Designing a minibinder for a bacterial SRPBCC domain protein

The target is a ligand-binding SRPBCC domain-containing protein from the Terrabacteria group, or possibly one domain of it.

Target sequence: MPVIQHSQFIHAPIDKCFDLARNVDVHTKTTAKTKEKAVGGVTQGLLEEGDTVTWEATHFAVRQQLTAKVIYMKKPREFVDIMIKGAFHSFTHHHQFSEEQDGTLMTDTFEYKSPFGMIGLIADKLFLEKYMREFIISRAEELKKVAETEK

Starting binder, a helical miniprotein of 74 residues: NEQELEEELMEDLSPDERSMFRQLYRIYQQLLRAQQEEDPLDDEEAEELFLKRARENGDEELVAAYHKYKAMGQ

Computed backbone of the complex, before any changes:
Amino acid sequence: MPVIQHSQFIHAPIDKCFDLARNVDVHTKTTAKTKEKAVGGVTQGLLEEGDTVTWEATHFAVRQQLTAKVIYMKKPREFVDIMIKGAFHSFTHHHQFSEEQDGTLMTDTFEYKSPFGMIGLIADKLFLEKYMREFIISRAEELKKVAETEK
Amino acid sequence: NEQELEEELMEDLSPDERSMFRQLYRIYQQLLRAQQEEDPLDDEEAEELFLKRARENGDEELVAAYHKYKAMGQ
């Protein structure tokens, strides 16, 4: 079961970083490569505990839908979303924020189980874990840019 | 484009791994498309379809890798 963890320091207040991370409009803006858009659930604005969002995106030349649900939120320090429908067998995404000197330390922990049994395990080794790591890091870096340049 | 994505995915792979990637990737895309249907495949059905396609294509390295991982993962 792959676990992807990434930490970054953001020169912005914790409340701003937290709200950007749960903002559906920011997510859409920071994932342009996959042509991602919100098509169900909360389709704009800030996610709250219990909310779902259905994303439509292109991965591996296949247009797919994925529904995530926020199952836990403690403002402004953390929230957790899980997949309730989509291509994975399962995933959990833990978003953590802590105040540091002159900014915010943000940590993403993404744990997933591949679909398709042993085929998924082979795919993880060959390309899927790398792809997911780059996707998580790229989104985090774009969030940092937005947080540090916009009010 | 699709060619640029495939090259990026293979960038750090050895030649043997690249050969296996090319065999697997097309079948993996088929599995993802099947999962969009009203009656998506479970793991056993996905593995059966994968093996059928791999054998039809003559993807012997991929079939061997599957059996190796299956034996080790049990």

The site on the target includes a helical stretch bearing Met118, Ile119, Ile122, Ala123, Leu126, Lys130, Tyr131 and Glu134. Loops contribute Phe60, Ala87, Phe116, Gly117 and Phe127, and strands add Val62, Gln64 and Lys85.

All structures and binding outcomes here come from a prediction model, not from experiment. Every mutation is in the binder, and each design is built on and compared with the reference, the best design so far.

Design 1. Tyr25Val + Tyr28Val + Leu31Phe + Tyr69Asp is a far poorer predicted binder than the starting design. Originally, binder Tyr25 lies against target Phe60 and Phe127, Tyr28 against Phe116, Ala123 and Phe127, Leu31 against Phe116, and Tyr69 against Met118, Ile122 and Lys125. The variant cannot be placed reliably. Valines probably leave gaps where the rings sat, though any of the mutations could contribute.

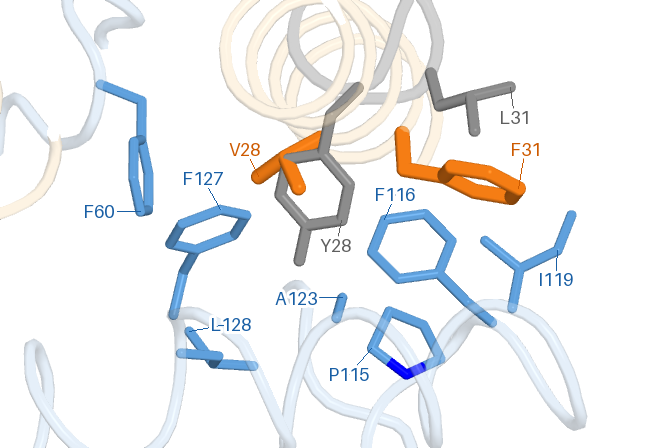
Tyr28Val and Leu31Phe near target Phe60, Phe116 and Phe127, with old side chains gray, new ones orange and target residues blue. Only one of the repeated predictions is pictured each time, with dashes for its possible hydrogen bonds; the description keeps to bonds found in a majority of the models.

Design 2. Glu11Asp + Tyr28His + Asp43Ile + Phe50Tyr is expected to reduce affinity sharply, and no dependable complex emerges. Binder Asp43 normally hydrogen-bonds to the backbone of target Phe116 and Gly117, which an isoleucine side chain cannot do. Histidine at 28 and tyrosine at 50 also bring more polarity to hydrophobic contacts, the latter beside target Ile119. Binder Glu11 only grazes the target.

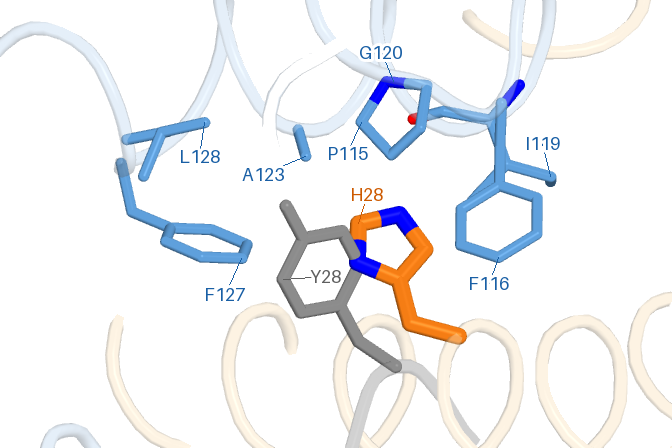
Tyr28His with target Phe116, Ala123 and Phe127.

Design 3. Leu13Ser + Leu31Lys makes a much poorer predicted binder, with no trustworthy binding mode. Binder Leu13 only brushes target Leu126, while Leu31 rests on target Phe116. A charge beside that ring may be costly, but the serine could also loosen the binder's own fold.

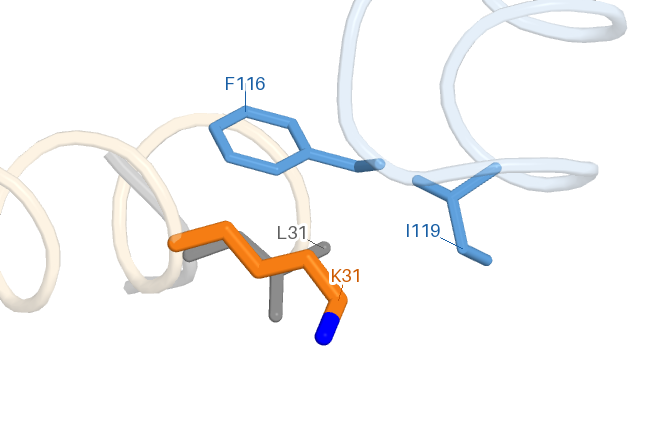
Leu31Lys with target Phe116 and Ile119.

Design 4. Leu24Met + Glu47Tyr leaves predicted affinity about the same, so the reference stays. Binder residue 24 keeps target Ile122 and trades Ala123 for Ile119 and Leu126. Residue 47 shifts its packing and its hydrogen bond from the Met118 region of the target to Phe116, while binder Asp43 loses target Gly117. The contacts seem to be rearranged without net gain.

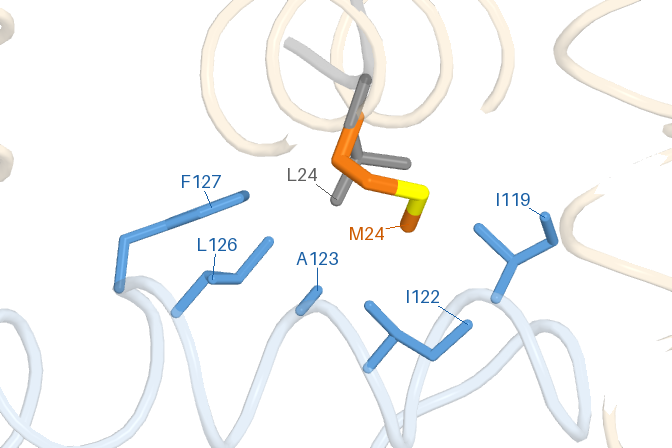
Leu24Met with target Ile119, Ile122, Ala123 and Leu126.

Design 5. With Glu8Asp + Leu9Ile + Tyr25Leu + Tyr28Asn, affinity is expected to fall steeply. The modelled placement becomes uncertain. Binder Leu9, Tyr25 and Tyr28 all meet target Phe127 in the reference, so its surroundings are reshaped at once and both tyrosine rings disappear. That seems a likelier cause than shortening Glu8, whose contact with target Lys130 is a backbone hydrogen bond.

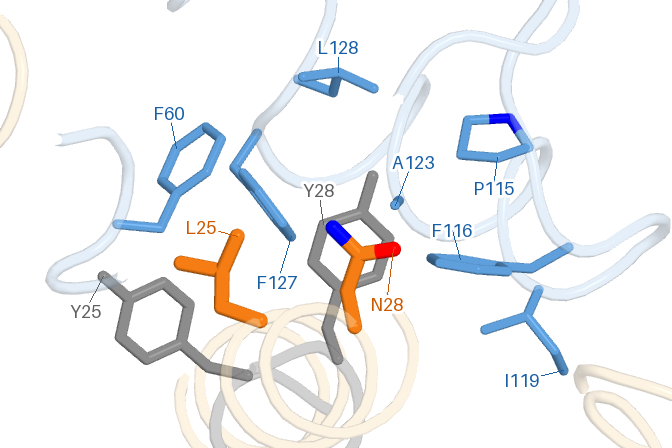
Tyr28Asn and Tyr25Leu, laid onto the earlier design's pose, with target Phe60, Phe116 and Phe127.

Design 6. Tyr25Asp + Asp43Leu is also a far poorer predicted binder and finds no convincing position. Each mutation reverses the local chemistry. A carboxylate replaces the ring against target Phe60 and Phe127, and a hydrocarbon replaces the hydrogen-bond partner of the target backbone at Phe116 and Gly117. Either mismatch could explain the result.

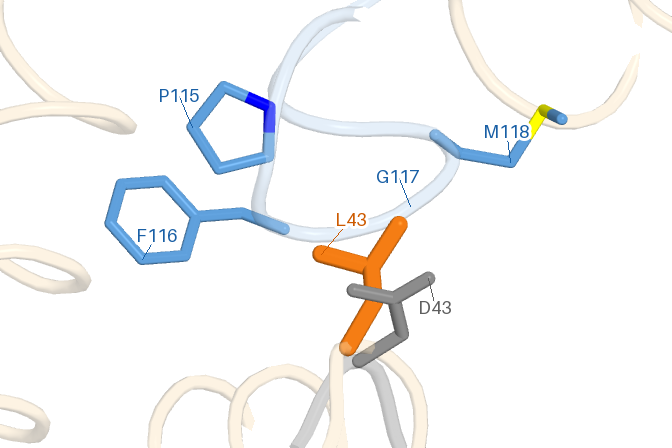
Asp43Leu, laid onto the earlier design's pose, with target Phe116 and Gly117.

Design 7. Phe21Tyr + Tyr25Ser + Leu32Phe + Glu47Asp is expected to reduce affinity greatly, leaving the complex poorly defined. Serine cannot cover the phenylalanines that binder Tyr25 does, and a ring at 32 may crowd the space that leucine fills among target Phe60, Val62 and Phe116. The other mutations alter contacts with target Phe127, Met118 and Ile119, so the cause remains open.

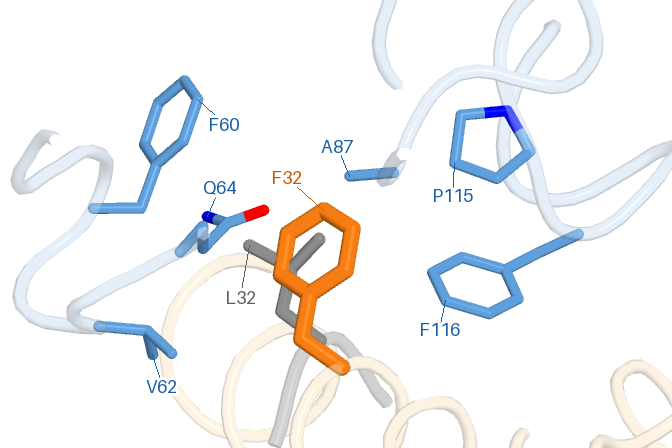
Leu32Phe with target Phe60, Val62 and Phe116.

Design 8. Glu8Asp + Met20Leu is expected to enhance affinity and becomes the reference. Binder Asp8 keeps the backbone hydrogen bond to target Lys130, and binder Glu11 gains a salt bridge to that lysine, which may account for the gain. The mutated residues themselves explain little: Asp8 sits near the like charge of target Glu134, and Leu20 has less contact with target Leu126 than methionine does.

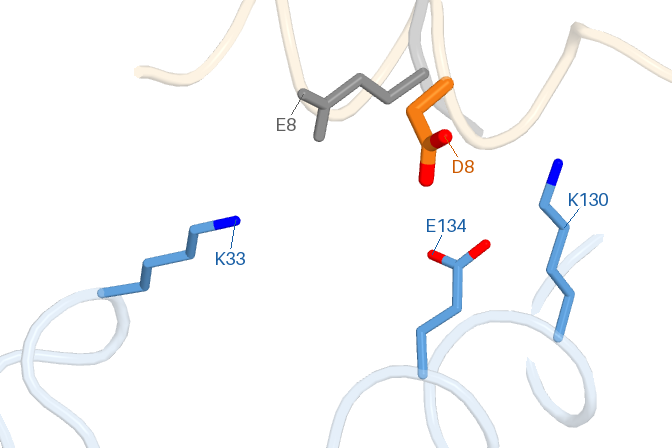
Glu8Asp with target Lys33, Lys130 and Glu134.

Design 9. Leu9Glu + Glu17Met + Tyr28Phe + Asp43Glu is a far poorer predicted binder than the new reference. Binder Glu9 forms a salt bridge to target Lys130 but gives up leucine's packing on Phe127 and Tyr131. Binder Glu43 loses the hydrogen bonds to the target backbone, Met17 leaves target Leu126, and Phe28 keeps the tyrosine's partners. A new salt bridge apparently cannot make up for these losses.

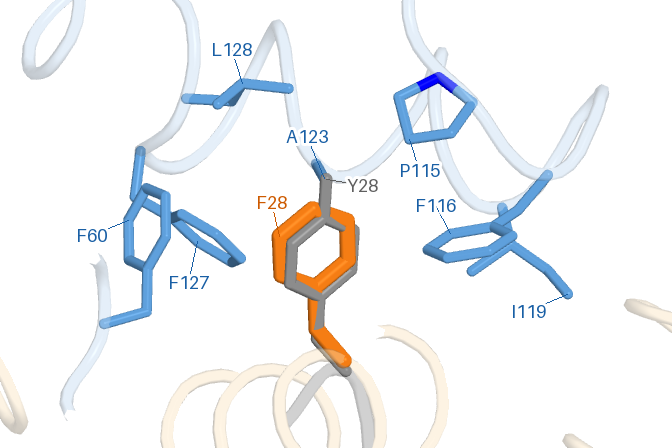
Tyr28Phe with target Phe60, Pro115, Phe116 and Phe127.

Design 10. Asp8His + Tyr28Phe brings no clear change in predicted affinity and is not kept. Binder His8 replaces the charge repulsion with a hydrogen bond to target Glu134, and packs against both it and Lys130. Binder Phe28 retains its contacts and adds target Pro115. The tyrosine hydroxyl looks dispensable, which points to the other mutations in design 9.

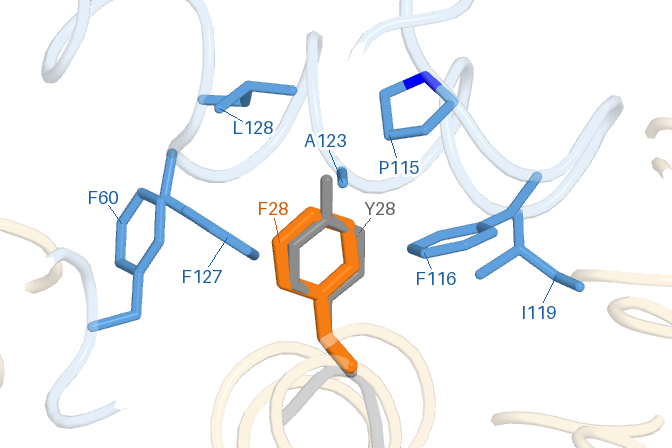
Tyr28Phe among target Phe60, Phe116, Ala123 and Phe127.

Design 11. For Phe21Tyr + Ala46Val, predicted affinity holds roughly level, and the reference is unchanged. Binder residue 21 still meets target Phe127, and residue 46 still meets Phe116. Elsewhere, binder Gln35 gains a hydrogen bond to the target backbone as Asp43 loses one. Both sites seem to accept a little extra bulk, making Phe21Tyr an unlikely cause of the drop in design 7.

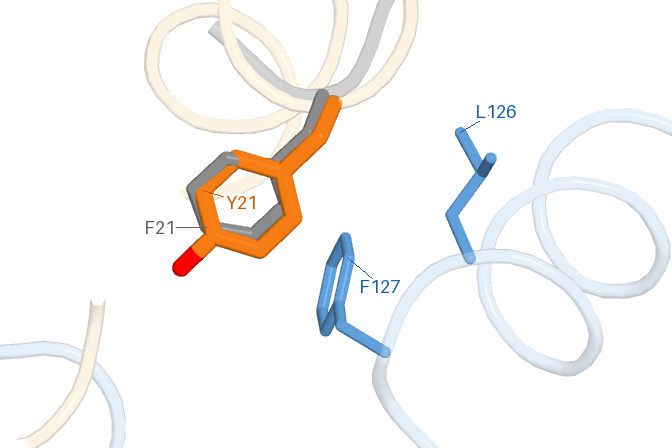
Phe21Tyr with target Leu126 and Phe127.

Design 12. Glu2Ala + Glu17Arg + Gln36His + Lys70His is expected to reduce affinity substantially. Binder Arg17 still lies on target Leu126, but residues 2, 36 and 70 withdraw from target Ala61, Gln64 and Met118, respectively. Binder Glu11 also loses its salt bridge, and Asp43 its hydrogen bond to target Phe116. Small losses may add up, though they do not clearly explain so large a drop.

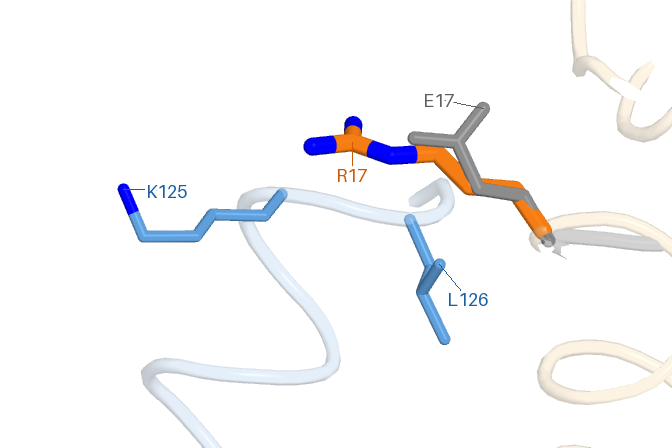
Glu17Arg with target Lys125 and Leu126.

Design 13. Leu5Val + Asp8Gln + Glu17Met + Tyr69Leu yields a poorer predicted binder. Binder Val5 no longer reaches target Phe60 and Tyr131, and Leu69 keeps only target Ile122. Binder Gln8 and Met17 hold on to target Lys130 and Leu126, but the Glu11 salt bridge goes, as does the contact between binder Tyr25 and target Phe127. Thinner packing on the target's aromatic residues is a plausible cause.

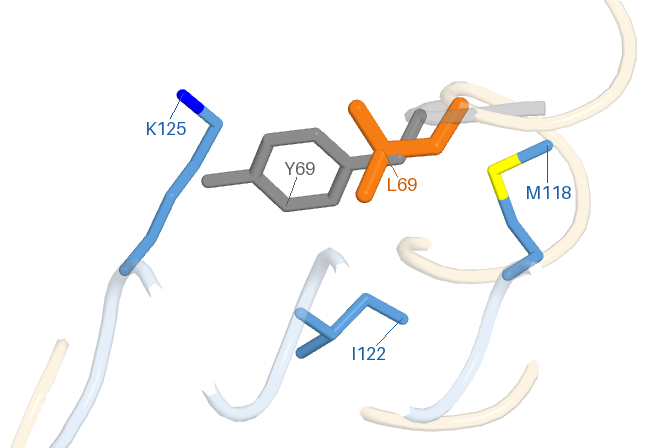
Tyr69Leu with target Met118, Ile122 and Lys125.

Design 14. Asp8His + Gln35His + Asp59Ala + Tyr69Ala is a better predicted binder and takes over as the reference. Binder His35 adds packing and a hydrogen bond to the backbone of target Ala87 while staying on Phe116, and His8 again bonds to target Glu134. Binder Leu31 and Leu41 gain target Ile119 and Phe116, although Asp43 loses one backbone hydrogen bond. Ala69 touches only target Met118, so a large side chain seems unnecessary there, and residue 59 has no steady contact. His35 is an attractive explanation, since His8 brings no clear gain in design 10, but its effect is not isolated.

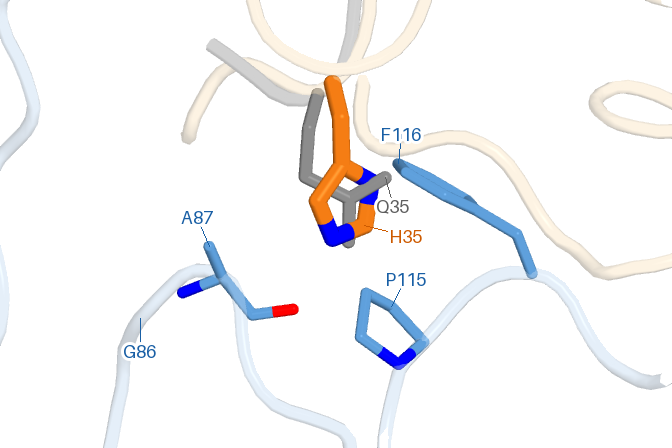
Gln35His with target Gly86, Ala87 and Phe116.

Design 15. Tyr25Leu + Asp43Met + Tyr66Asp + Lys70Arg is expected to reduce affinity severely. Binder Leu25 still reaches target Phe60 and Phe127, but Met43 abandons the Gly117 hydrogen bond and touches target His89 instead. Binder Asp66 gives up most of the tyrosine's packing on target Met118, Ile119 and Ile122, and Arg70 makes no lasting contact. The changes at 43 and 66 probably loosen the hold on this end of the site.

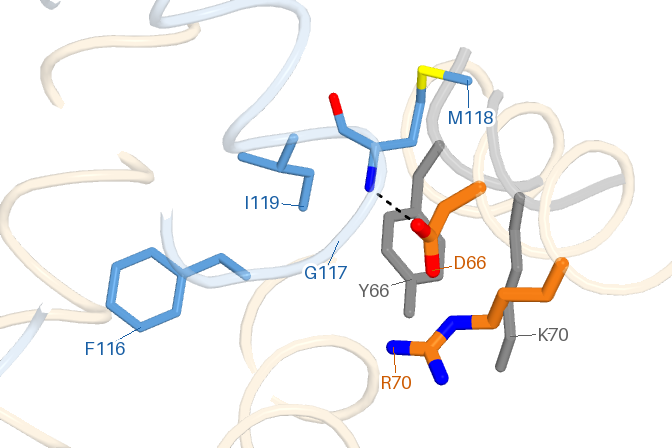
Tyr66Asp and Lys70Arg, with the old binder laid onto the new pose, near target Gly117, Met118 and Ile119.

Design 16. Tyr28Phe + Glu48Lys is about as good a predicted binder as the reference, which stays. Binder Phe28 keeps target Phe116, Ala123 and Phe127, exchanging Leu128 for Phe60 and Pro115. Residue 48 has no steady target contact with either charge. Again, the ring at 28 appears to matter more than its hydroxyl.

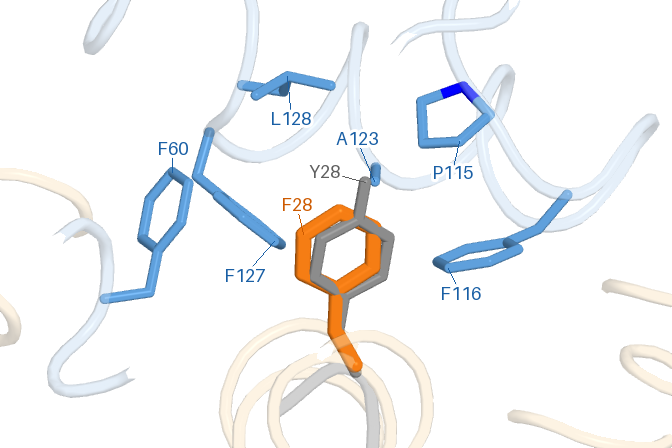
Tyr28Phe with target Phe60, Phe116, Phe127 and Leu128.

Design 17. Glu47Asp + Phe50Leu is expected to reduce affinity. Binder residue 47 stays marginal, and Leu50 still meets target Ile119. However, binder His35 loses its hydrogen bond to target Ala87, Leu41 loses Phe116, and Tyr66 loses Ile122. The first two losses also occur in design 16 without clear cost, so weaker packing around target Ile119 and Ile122 is the likelier explanation.

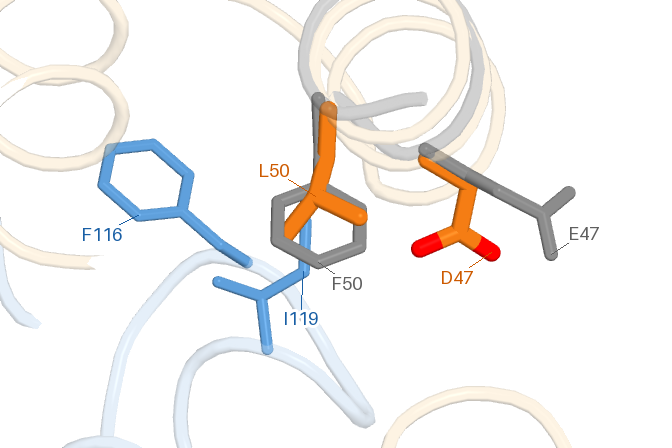
Phe50Leu and Glu47Asp with target Phe116 and Ile119.

Design 14 is the best overall, a far better predicted binder than the start, with a confidently modelled interface. Relative to the start it carries Glu8His + Met20Leu + Gln35His + Asp59Ala + Tyr69Ala.

Final sequence: NEQELEEHLMEDLSPDERSLFRQLYRIYQQLLRAHQEEDPLDDEEAEELFLKRARENGAEELVAAYHKAKAMGQ

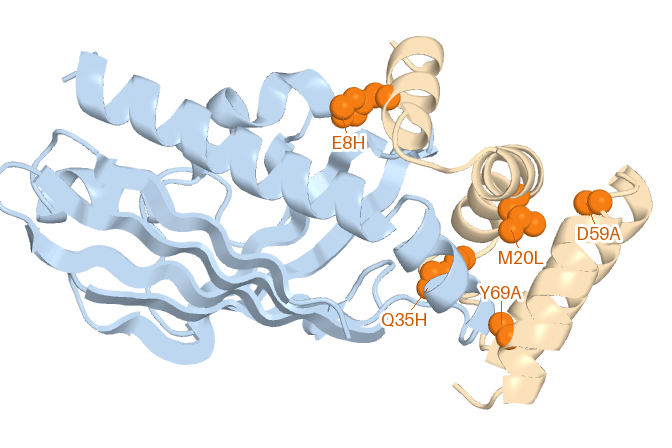
The final complex, with the target pale blue, the binder pale orange and side chains that differ from the start as orange spheres.

The predictions favor a hydrophobic binder face over target Phe60, Phe116 and Phe127, with tyrosine at binder position 25, tyrosine or phenylalanine at 21 and 28, and leucines at 5, 9, 31 and 32. Aromatic residues at binder positions 50 and 66 suit the target patch of Met118, Ile119 and Ile122, while 69 can be small.

Around this core, the predictions favor binder Asp43 and His35 as partners for the target backbone at Gly117 and Ala87, Glu11 and Asp12 beside target Lys130, and His8 beside target Glu134. They disfavor losing the rings at 25 and 28, replacing Asp43, and putting charges on the hydrophobic face. Because every design combines mutations, these preferences remain inferences from the overall pattern.